The target, a Rieske 2Fe-2S domain-containing protein from an Actinomycetota bacterium: MDEANQDILACSVNELKDAGKYILNYCGEEIVLFWNQGEIKVINNICIHKKRKLSQGFILQNRVVCPGHQWAFNLDSGYCRERDRTQQIYQSRIENEKVIIEFIKPDPIDLPNCDKTI

The starting binder, a nanobody: EVQLVESGGGLVQTGGSLRLSCTASGSISSFYIMGWYRQVPGTQYELVAGIDIGGNAGYEDSVKGRFTISRDNAKNTLYLQMNSLKPEDTGMYYCAGWSPESDEQSWGQGTQVTVSS

The predicted pose of the binder on its target:
Amino acid sequence: MDEANQDILACSVNELKDAGKYILNYCGEEIVLFWNQGEIKVINNICIHKKRKLSQGFILQNRVVCPGHQWAFNLDSGYCRERDRTQQIYQSRIENEKVIIEFIKPDPIDLPNCDKTI
Amino acid sequence: EVQLVESGGGLVQTGGSLRLSCTASGSISSFYIMGWYRQVPGTQYELVAGIDIGGNAGYEDSVKGRFTISRDNAKNTLYLQMNSLKPEDTGMYYCAGWSPESDEQSWGQGTQVTVSS
């Protein structure tokens, strides 16, 4: 049985490499992409702790450090070991030099109305 | 409870350098991540630089290449070396850290940095 995924065109690979990060909003979620050590990392931009933006922090090895209280989330798993909490991550791929995000809707219990307007 | 005290702020000309120090009343090795924040009045606190217990450092984009964070566990001191200072670096600088025993960060009282043209 296939789970429905929504593929999102985010940006070109060169845009992401040049800027180091890229932010978009989709279906009520703010998402940040990072170019980190030759790889694309995709994570929810709104820190689960106090809602600070992870894009305003920095990368420390393979973790993004939230600017609020320095919670650090692994960019592959979303896991913050020191707090035993997990930030939403997303998978991505490259097609024709474009970055595609494999968006998965959050918990269905609290699903917002998906607004397709950019 | 660990108390943090900043020092080393002051008035400096554009292009100048300052070294901030943050001395802890206890062992800084109990902090997973320590960092420097700054605030210009009327704005949010900005995380400028951070360092983990293993000595790996990260920097906010506008200071990368100009600022260096380091820690000396033997002296219970965190440092921020600030070079090539710009007027935009003006603000109150705070040292902060967190430990596994607390959900809240420990913060210092701050030290003023003023960069004149």

The site combines strands and loops. The target's strands present hydrophobic Phe58, Leu60 and Val65, along with Arg63, Gln70 and Trp71. Its loops add His49, the stretch from Pro67 to His69, and the charged neighbours Glu82 and Arg83. The nanobody meets this surface with all three CDRs and with framework residues such as Tyr37 and Leu47. We number each chain sequentially, without an antibody scheme.

Every structure and binding outcome here is computed, and none is measured. Each round edits the best design so far, which we call the template.

We begin with Y32N, in CDR1, and computed binding stays about the same. The binder's Tyr32 rests against the target's Glu82, while the shorter asparagine only grazes it. Giving up that packing seems to cost little, so the aromatic ring is probably doing little work here.

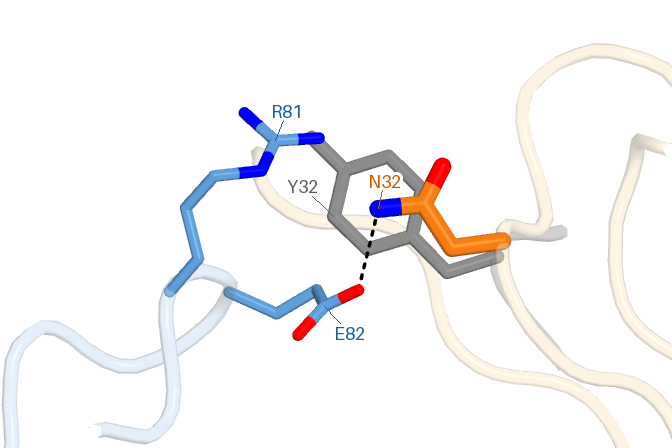
Y32N, with the old side chain in gray, the new one in orange, and target residues Arg81 and Glu82 in blue. The close-ups each come from a single predicted structure, whose polar contacts are dashed; the description keeps to bonds found in a majority of the models.

Round two tries G35Y, also in CDR1, and the variant is predicted to bind far worse. The binder's Gly35 makes only faint contact with the target's Gln70. With tyrosine there, the nanobody has no reliable placement on the target, so we have no new contacts to read. A reasonable inference is that a large ring cannot fit where glycine leaves only a hydrogen.

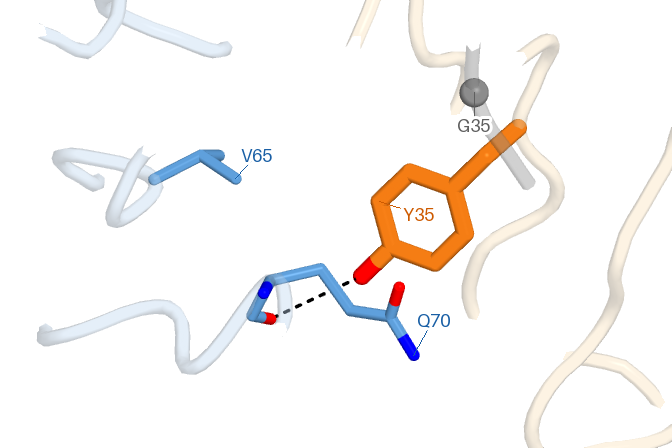
G35Y shown with the target's Val65 and Gln70.

Next comes D52H+Y59F in CDR2, which ranks far worse than the template. The binder's Asp52 lies against the target's Leu60, and its Tyr59 just brushes the target's Phe58. The edits replace a small acid with a ring and remove a hydroxyl, and the resulting complex is too uncertain to interpret. The histidine is the bigger chemical change, but this round cannot separate the two.

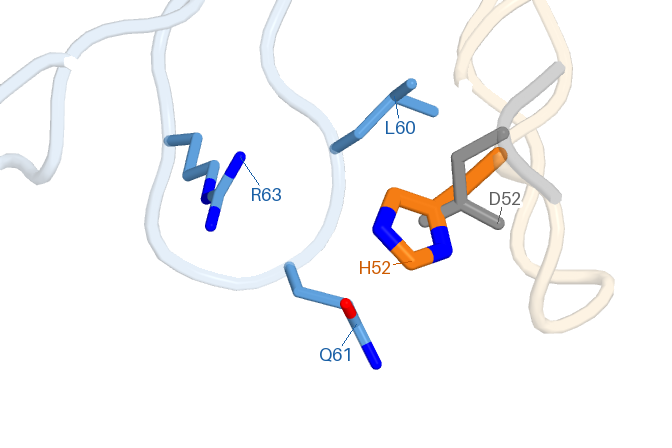
D52H beside target residues Leu60, Gln61 and Arg63.

In round four, Y32D+P100A leaves predicted binding essentially unchanged. The binder's Asp32 keeps the tyrosine's contact with the target's Glu82 and adds a salt bridge to its Arg63, but also puts two negative charges close together. Those effects may cancel. In CDR3, Pro100 has no steady partner, and alanine there hardly reaches Glu82. Elsewhere, the binder's Gln105 gains a hydrogen bond to the target backbone at Gly68, while its Trp98 loses one at Gln70. We keep the starting template.

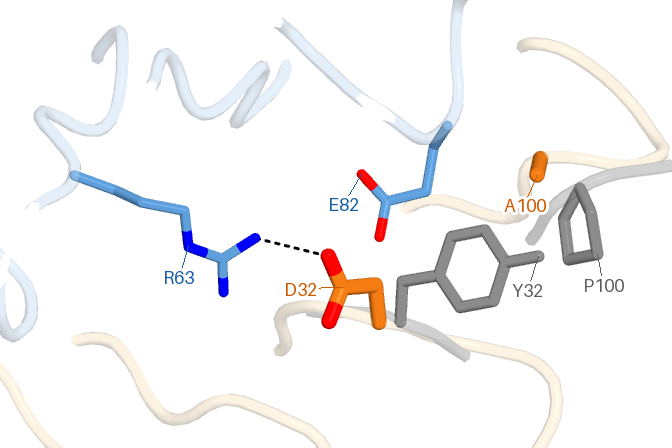
Y32D+P100A with the target's Arg63 and Glu82.

With Y32T+G58S, computed binding goes down sharply. Threonine replaces the ring that leans on the target's Glu82. Serine adds a side chain in CDR2, where the binder's Gly58 skims the target strand running through Phe58, Ile59 and Leu60. No dependable complex emerges. Crowding against that strand is plausible, although with two edits at once we cannot assign the loss.

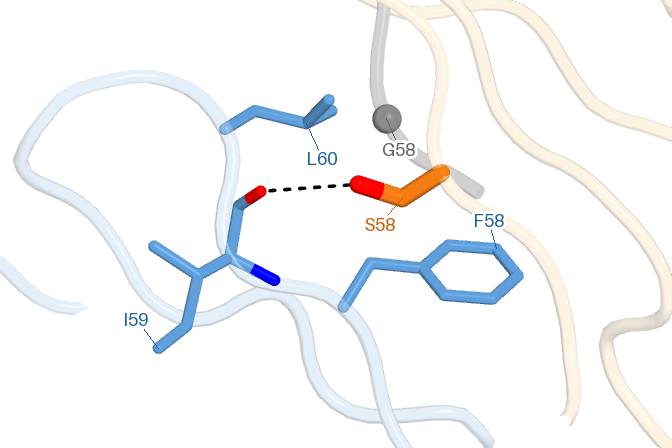
G58S alongside Phe58, Ile59 and Leu60 of the target.

Round six, Y32F+A96L, is expected to hurt binding. One edit removes the hydroxyl from the binder's ring beside target Glu82. The other enlarges the binder's Ala96, which sits at the base of CDR3 in light contact with target Gln70. Both make the surface more hydrophobic next to polar target residues, but the modelled arrangement is too doubtful to show what either new side chain does.

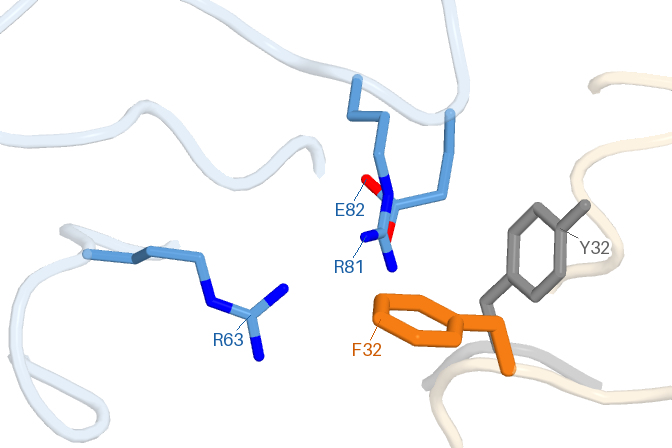
Y32F laid onto the earlier design's pose, with target residues Arg63, Arg81 and Glu82.

Now we take Y32F alone, and it ranks about level with the template. Phenylalanine sits against the target's Glu82 as tyrosine does, so the hydroxyl appears dispensable. The binder's Trp98 loses its hydrogen bond to the backbone of target Gln70 at no evident cost. This points to A96L as the source of the previous round's loss, at least in that pairing, perhaps because leucine needs more room than alanine. The template stays as it is.

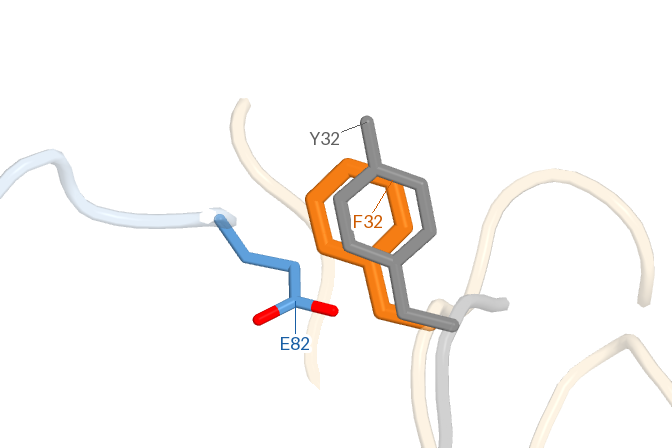
Y32F next to the target's Glu82.

Round eight brings G35K+Y59F, and the prediction is much weaker binding. In the template, the binder's Gly35 and Tyr59 make only glancing contact with the target's Gln70 and Phe58, respectively. The variant cannot be placed with confidence. Both replacements of Gly35 so far are large, which fits a shortage of space there. However, Y59F also appears in two poorly ranked pairs, so we cannot assume it is harmless.

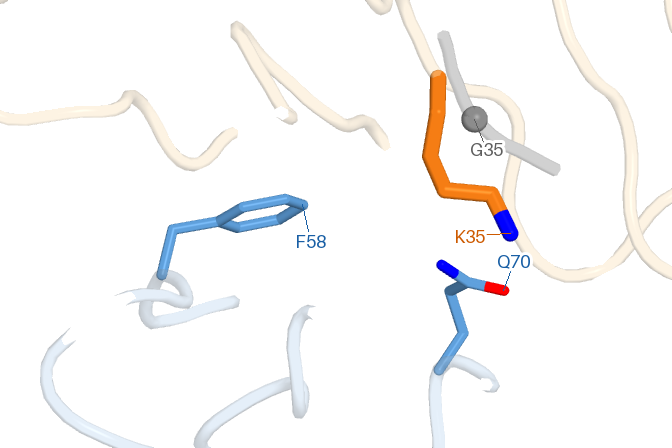
G35K with target residues Phe58 and Gln70.

The single edit G50H, in CDR2, ranks far worse. The binder's Gly50 lies just within reach of the target's Phe58 and Leu60, and with histidine there is no trustworthy binding arrangement. The likely reading is that glycine lets those hydrophobic side chains come close to the nanobody, and a polar ring gets in their way.

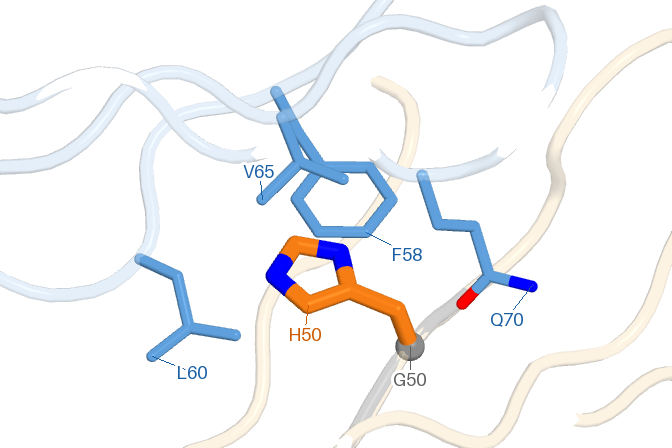
G50H laid onto the earlier design's pose, among the target's Phe58, Leu60, Val65 and Gln70.

Round ten makes W98Y in CDR3, and computed binding goes up. The binder's Trp98 hydrogen-bonds to the target backbone at His69 and Gln70, and lies against Gln70, Glu82 and Arg83. Tyr98 instead engages the target's Trp71 and Arg83, with both packing and a hydrogen bond to each. Nearby, the binder's Asp103 now packs against Arg83, and its Gln105 gains a hydrogen bond to Gln70.

Tyrosine keeps an aromatic face but is smaller, and its hydroxyl can both donate and accept hydrogen bonds. That may suit this mixed aromatic and polar corner and let the rest of CDR3 settle closer. We carry W98Y forward in the new template.

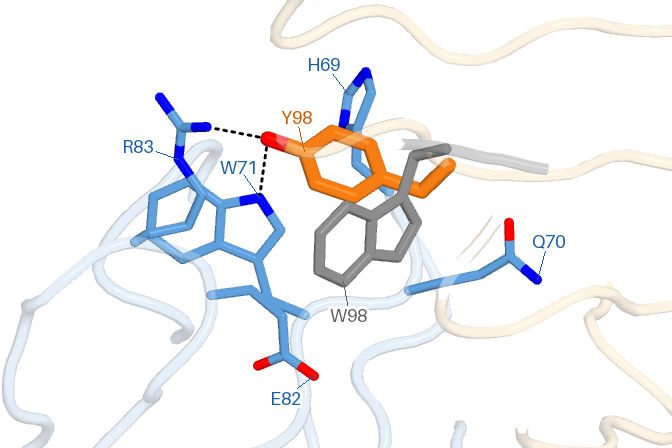
W98Y with the target's His69, Gln70, Trp71, Glu82 and Arg83.

On this template, G58S is predicted to bind far worse. The binder's Gly58 still skims the target strand from Phe58 to Leu60, and serine leaves the complex poorly defined. This time the edit stands alone, so even a small side chain is enough for a large loss, which could account for round five too. The gap may be very tight, or the backbone may need a shape that glycine adopts most easily.

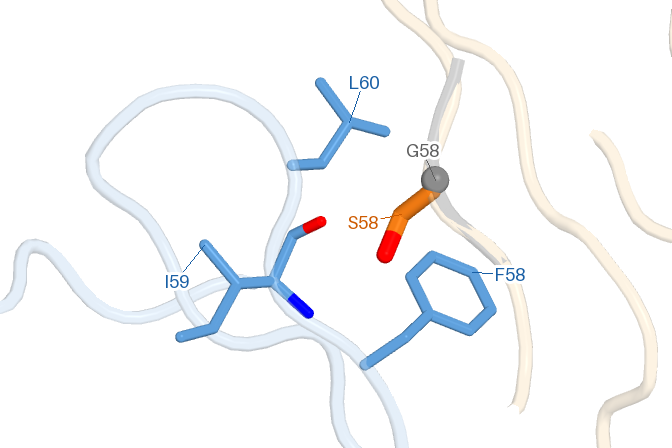
G58S laid onto the earlier design's pose, beside target residues Phe58, Ile59 and Leu60.

Round twelve is D52G, and computed binding falls steeply. In the current template, the binder's Asp52 touches the target's Leu60 and forms a salt bridge with its Arg63. Glycine has no side chain to do either, and the variant finds no convincing position. Losing the charge pair is a likely cause, though added flexibility in CDR2 could also contribute.

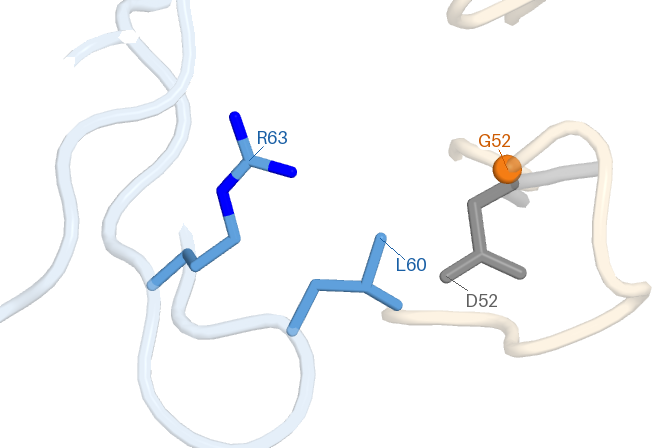
D52G with Leu60 and Arg63 of the target.

We turn to G58M+A96D, which is expected to hurt binding badly. Methionine puts a long side chain where the binder's Gly58 passes close to the target's Phe58, Ile59 and Leu60. Aspartate puts a charge where the binder's Ala96 grazes target Gln70. The new contacts cannot be read reliably. Given the serine result, losing Gly58 may be enough, so we learn little about Asp96 itself.

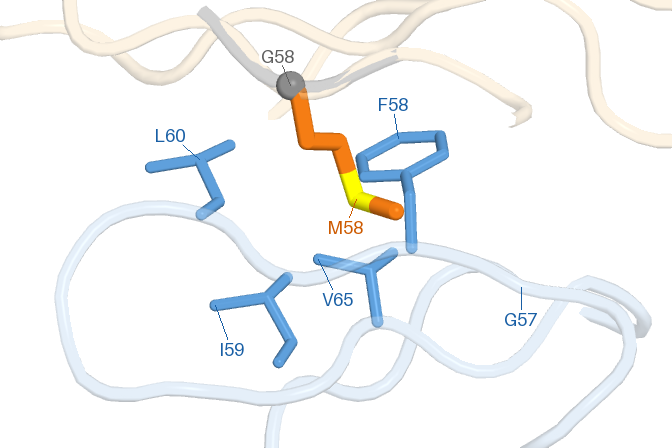
G58M laid onto the earlier design's pose, with the target's Gly57 through Leu60 and Val65.

In round fourteen, D52R ranks far below the template. The edit reverses the charge of the binder residue that pairs with the target's Arg63, and puts a much longer side chain beside its Leu60. No credible complex results, so repulsion between the arginines remains an inference. Still, histidine, glycine and arginine all remove the acid, and every variant carrying one of them ranks far worse.

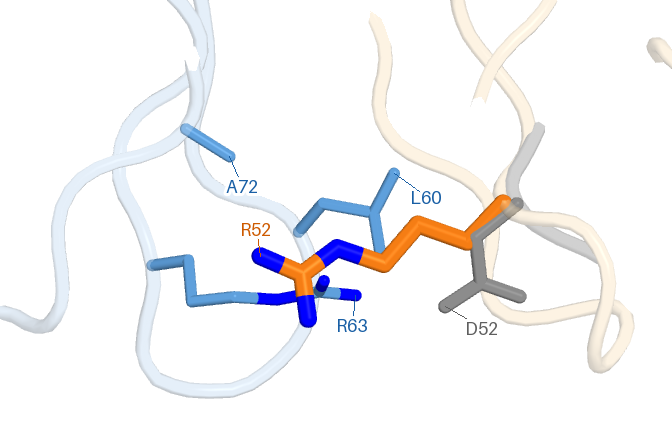
D52R laid onto the earlier design's pose, near target residues Leu60, Arg63 and Ala72.

Then comes G50F, and predicted binding is much worse. Phenylalanine is chemically a good match for the target's Phe58 and Leu60, which the binder's Gly50 only brushes, yet the variant has no well-defined placement. A polar ring and a hydrophobic ring now give the same outcome, suggesting that size is the obstacle. Light contact at a glycine need not mean there is a cavity to fill.

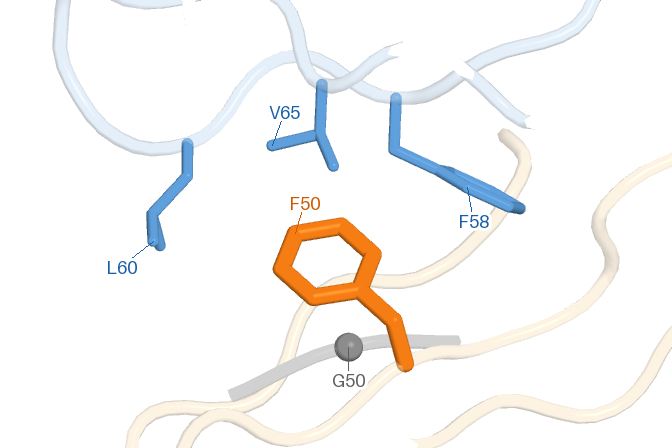
G50F with the target's Phe58, Leu60 and Val65.

Round sixteen makes I33L in CDR1, and computed binding goes down. The binder's Ile33 rests on the target's Val65 and uses its own backbone to hydrogen-bond with target Gln70. Leucine packs against Gln70 and keeps neither of those interactions, while the binder's Asp103 loses its packing on target Arg83. The two side chains have the same size and similar hydrophobicity, so shape probably matters: isoleucine branches closer to the backbone.

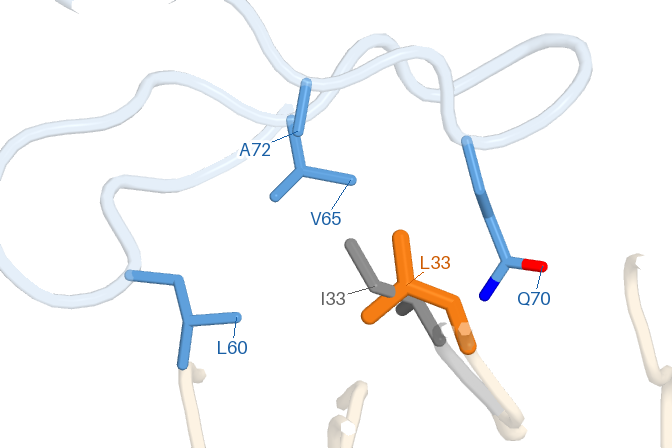
I33L among target residues Leu60, Val65, Gln70 and Ala72.

With G58L, the design ranks far worse. A branched hydrophobic group replaces the glycine that skims the target's Phe58, Ile59 and Leu60, and the complex again becomes uncertain. Matching the strand's greasy character does not seem to compensate for the bulk. The serine, methionine and leucine variants all fit the idea that this binder position needs glycine.

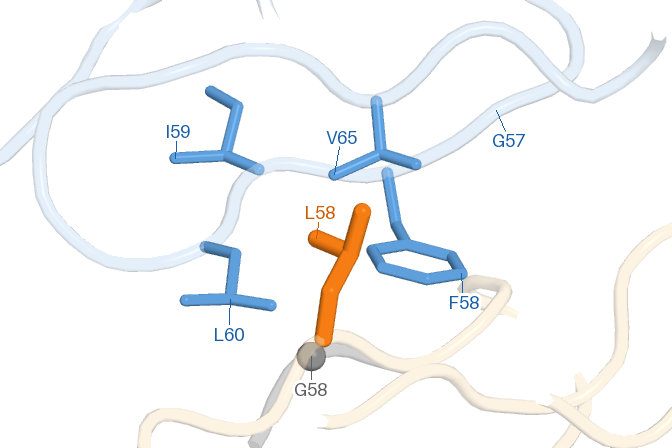
G58L laid onto the earlier design's pose, alongside the target's Gly57 through Leu60 and Val65.

Round eighteen combines Y32N+Q105N, and the variant is predicted to bind far better. The binder's Asn32 hydrogen-bonds to target Glu82, where tyrosine simply packs. In CDR3, Asn105 keeps the glutamine's packing on target His69 and its hydrogen bond to Gln70, and adds a bond to the backbone of Gly68. The binder's Tyr98 also gains packing on His69, and its Asp103 gains a hydrogen bond to target His49. In exchange, the binder gives up the backbone hydrogen bond from Tyr45 to target Arg52, the salt bridge from Asp61 to target Lys21, and the packing of Pro100 on Glu82.

The shorter side chains may let the CDRs fit more closely against these polar loops. Y32N alone makes little difference in round one, which hints at Q105N or at cooperation between the edits. But that comparison uses the Trp98 template, and Q105N is never tried alone, so the credit belongs to the pair. We keep both.

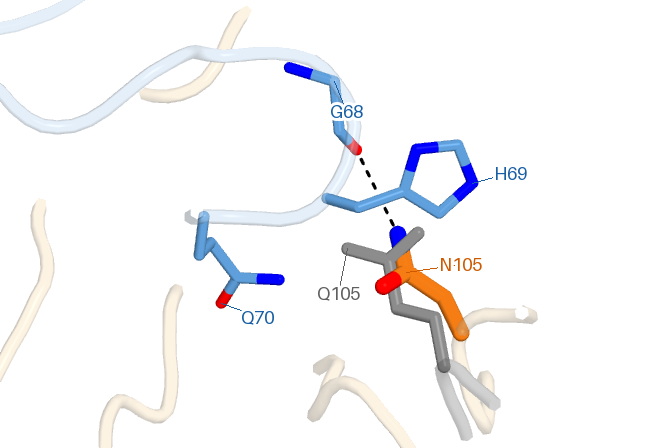
Q105N with the target's Gly68, His69 and Gln70.

The best design overall is therefore Y32N+W98Y+Q105N: EVQLVESGGGLVQTGGSLRLSCTASGSISSFNIMGWYRQVPGTQYELVAGIDIGGNAGYEDSVKGRFTISRDNAKNTLYLQMNSLKPEDTGMYYCAGYSPESDENSWGQGTQVTVSS

It ranks far better than the starting nanobody, and its interface is predicted with moderate confidence.

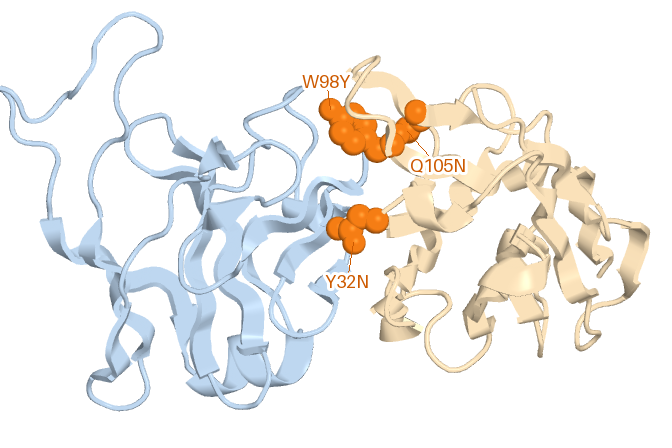
The whole final complex, with the target in pale blue, the binder in pale orange, and the side chains changed by Y32N+W98Y+Q105N as orange spheres.

So what does this target want from a binder? In CDR3, the predictions favor tyrosine at 98, whose ring lies against the target's His49, His69 and Trp71 while it hydrogen-bonds to Arg83. They also favor asparagine at 105, facing target Gly68, His69 and Gln70, together with asparagine at 32, facing Glu82, although position 32 tolerates several chemistries. Along the target's strands, they favor an acid at binder position 52 to pair with Arg63, and isoleucine at 33 to meet Val65.

The binder's Tyr37 and Leu47 hold the region around target Pro67, and its Asn56 and Asp103 hydrogen-bond to target Gln61 and His49, but no round tests alternatives there.

The changes to avoid are removing or reversing the charge of the binder's Asp52, swapping Ile33 for leucine, adding bulk at Gly35, Gly50 or Gly58, and probably enlarging Ala96. The predictions favor a nanobody that stays flat against the target's hydrophobic strands and offers well-placed hydrogen bonds to its loops.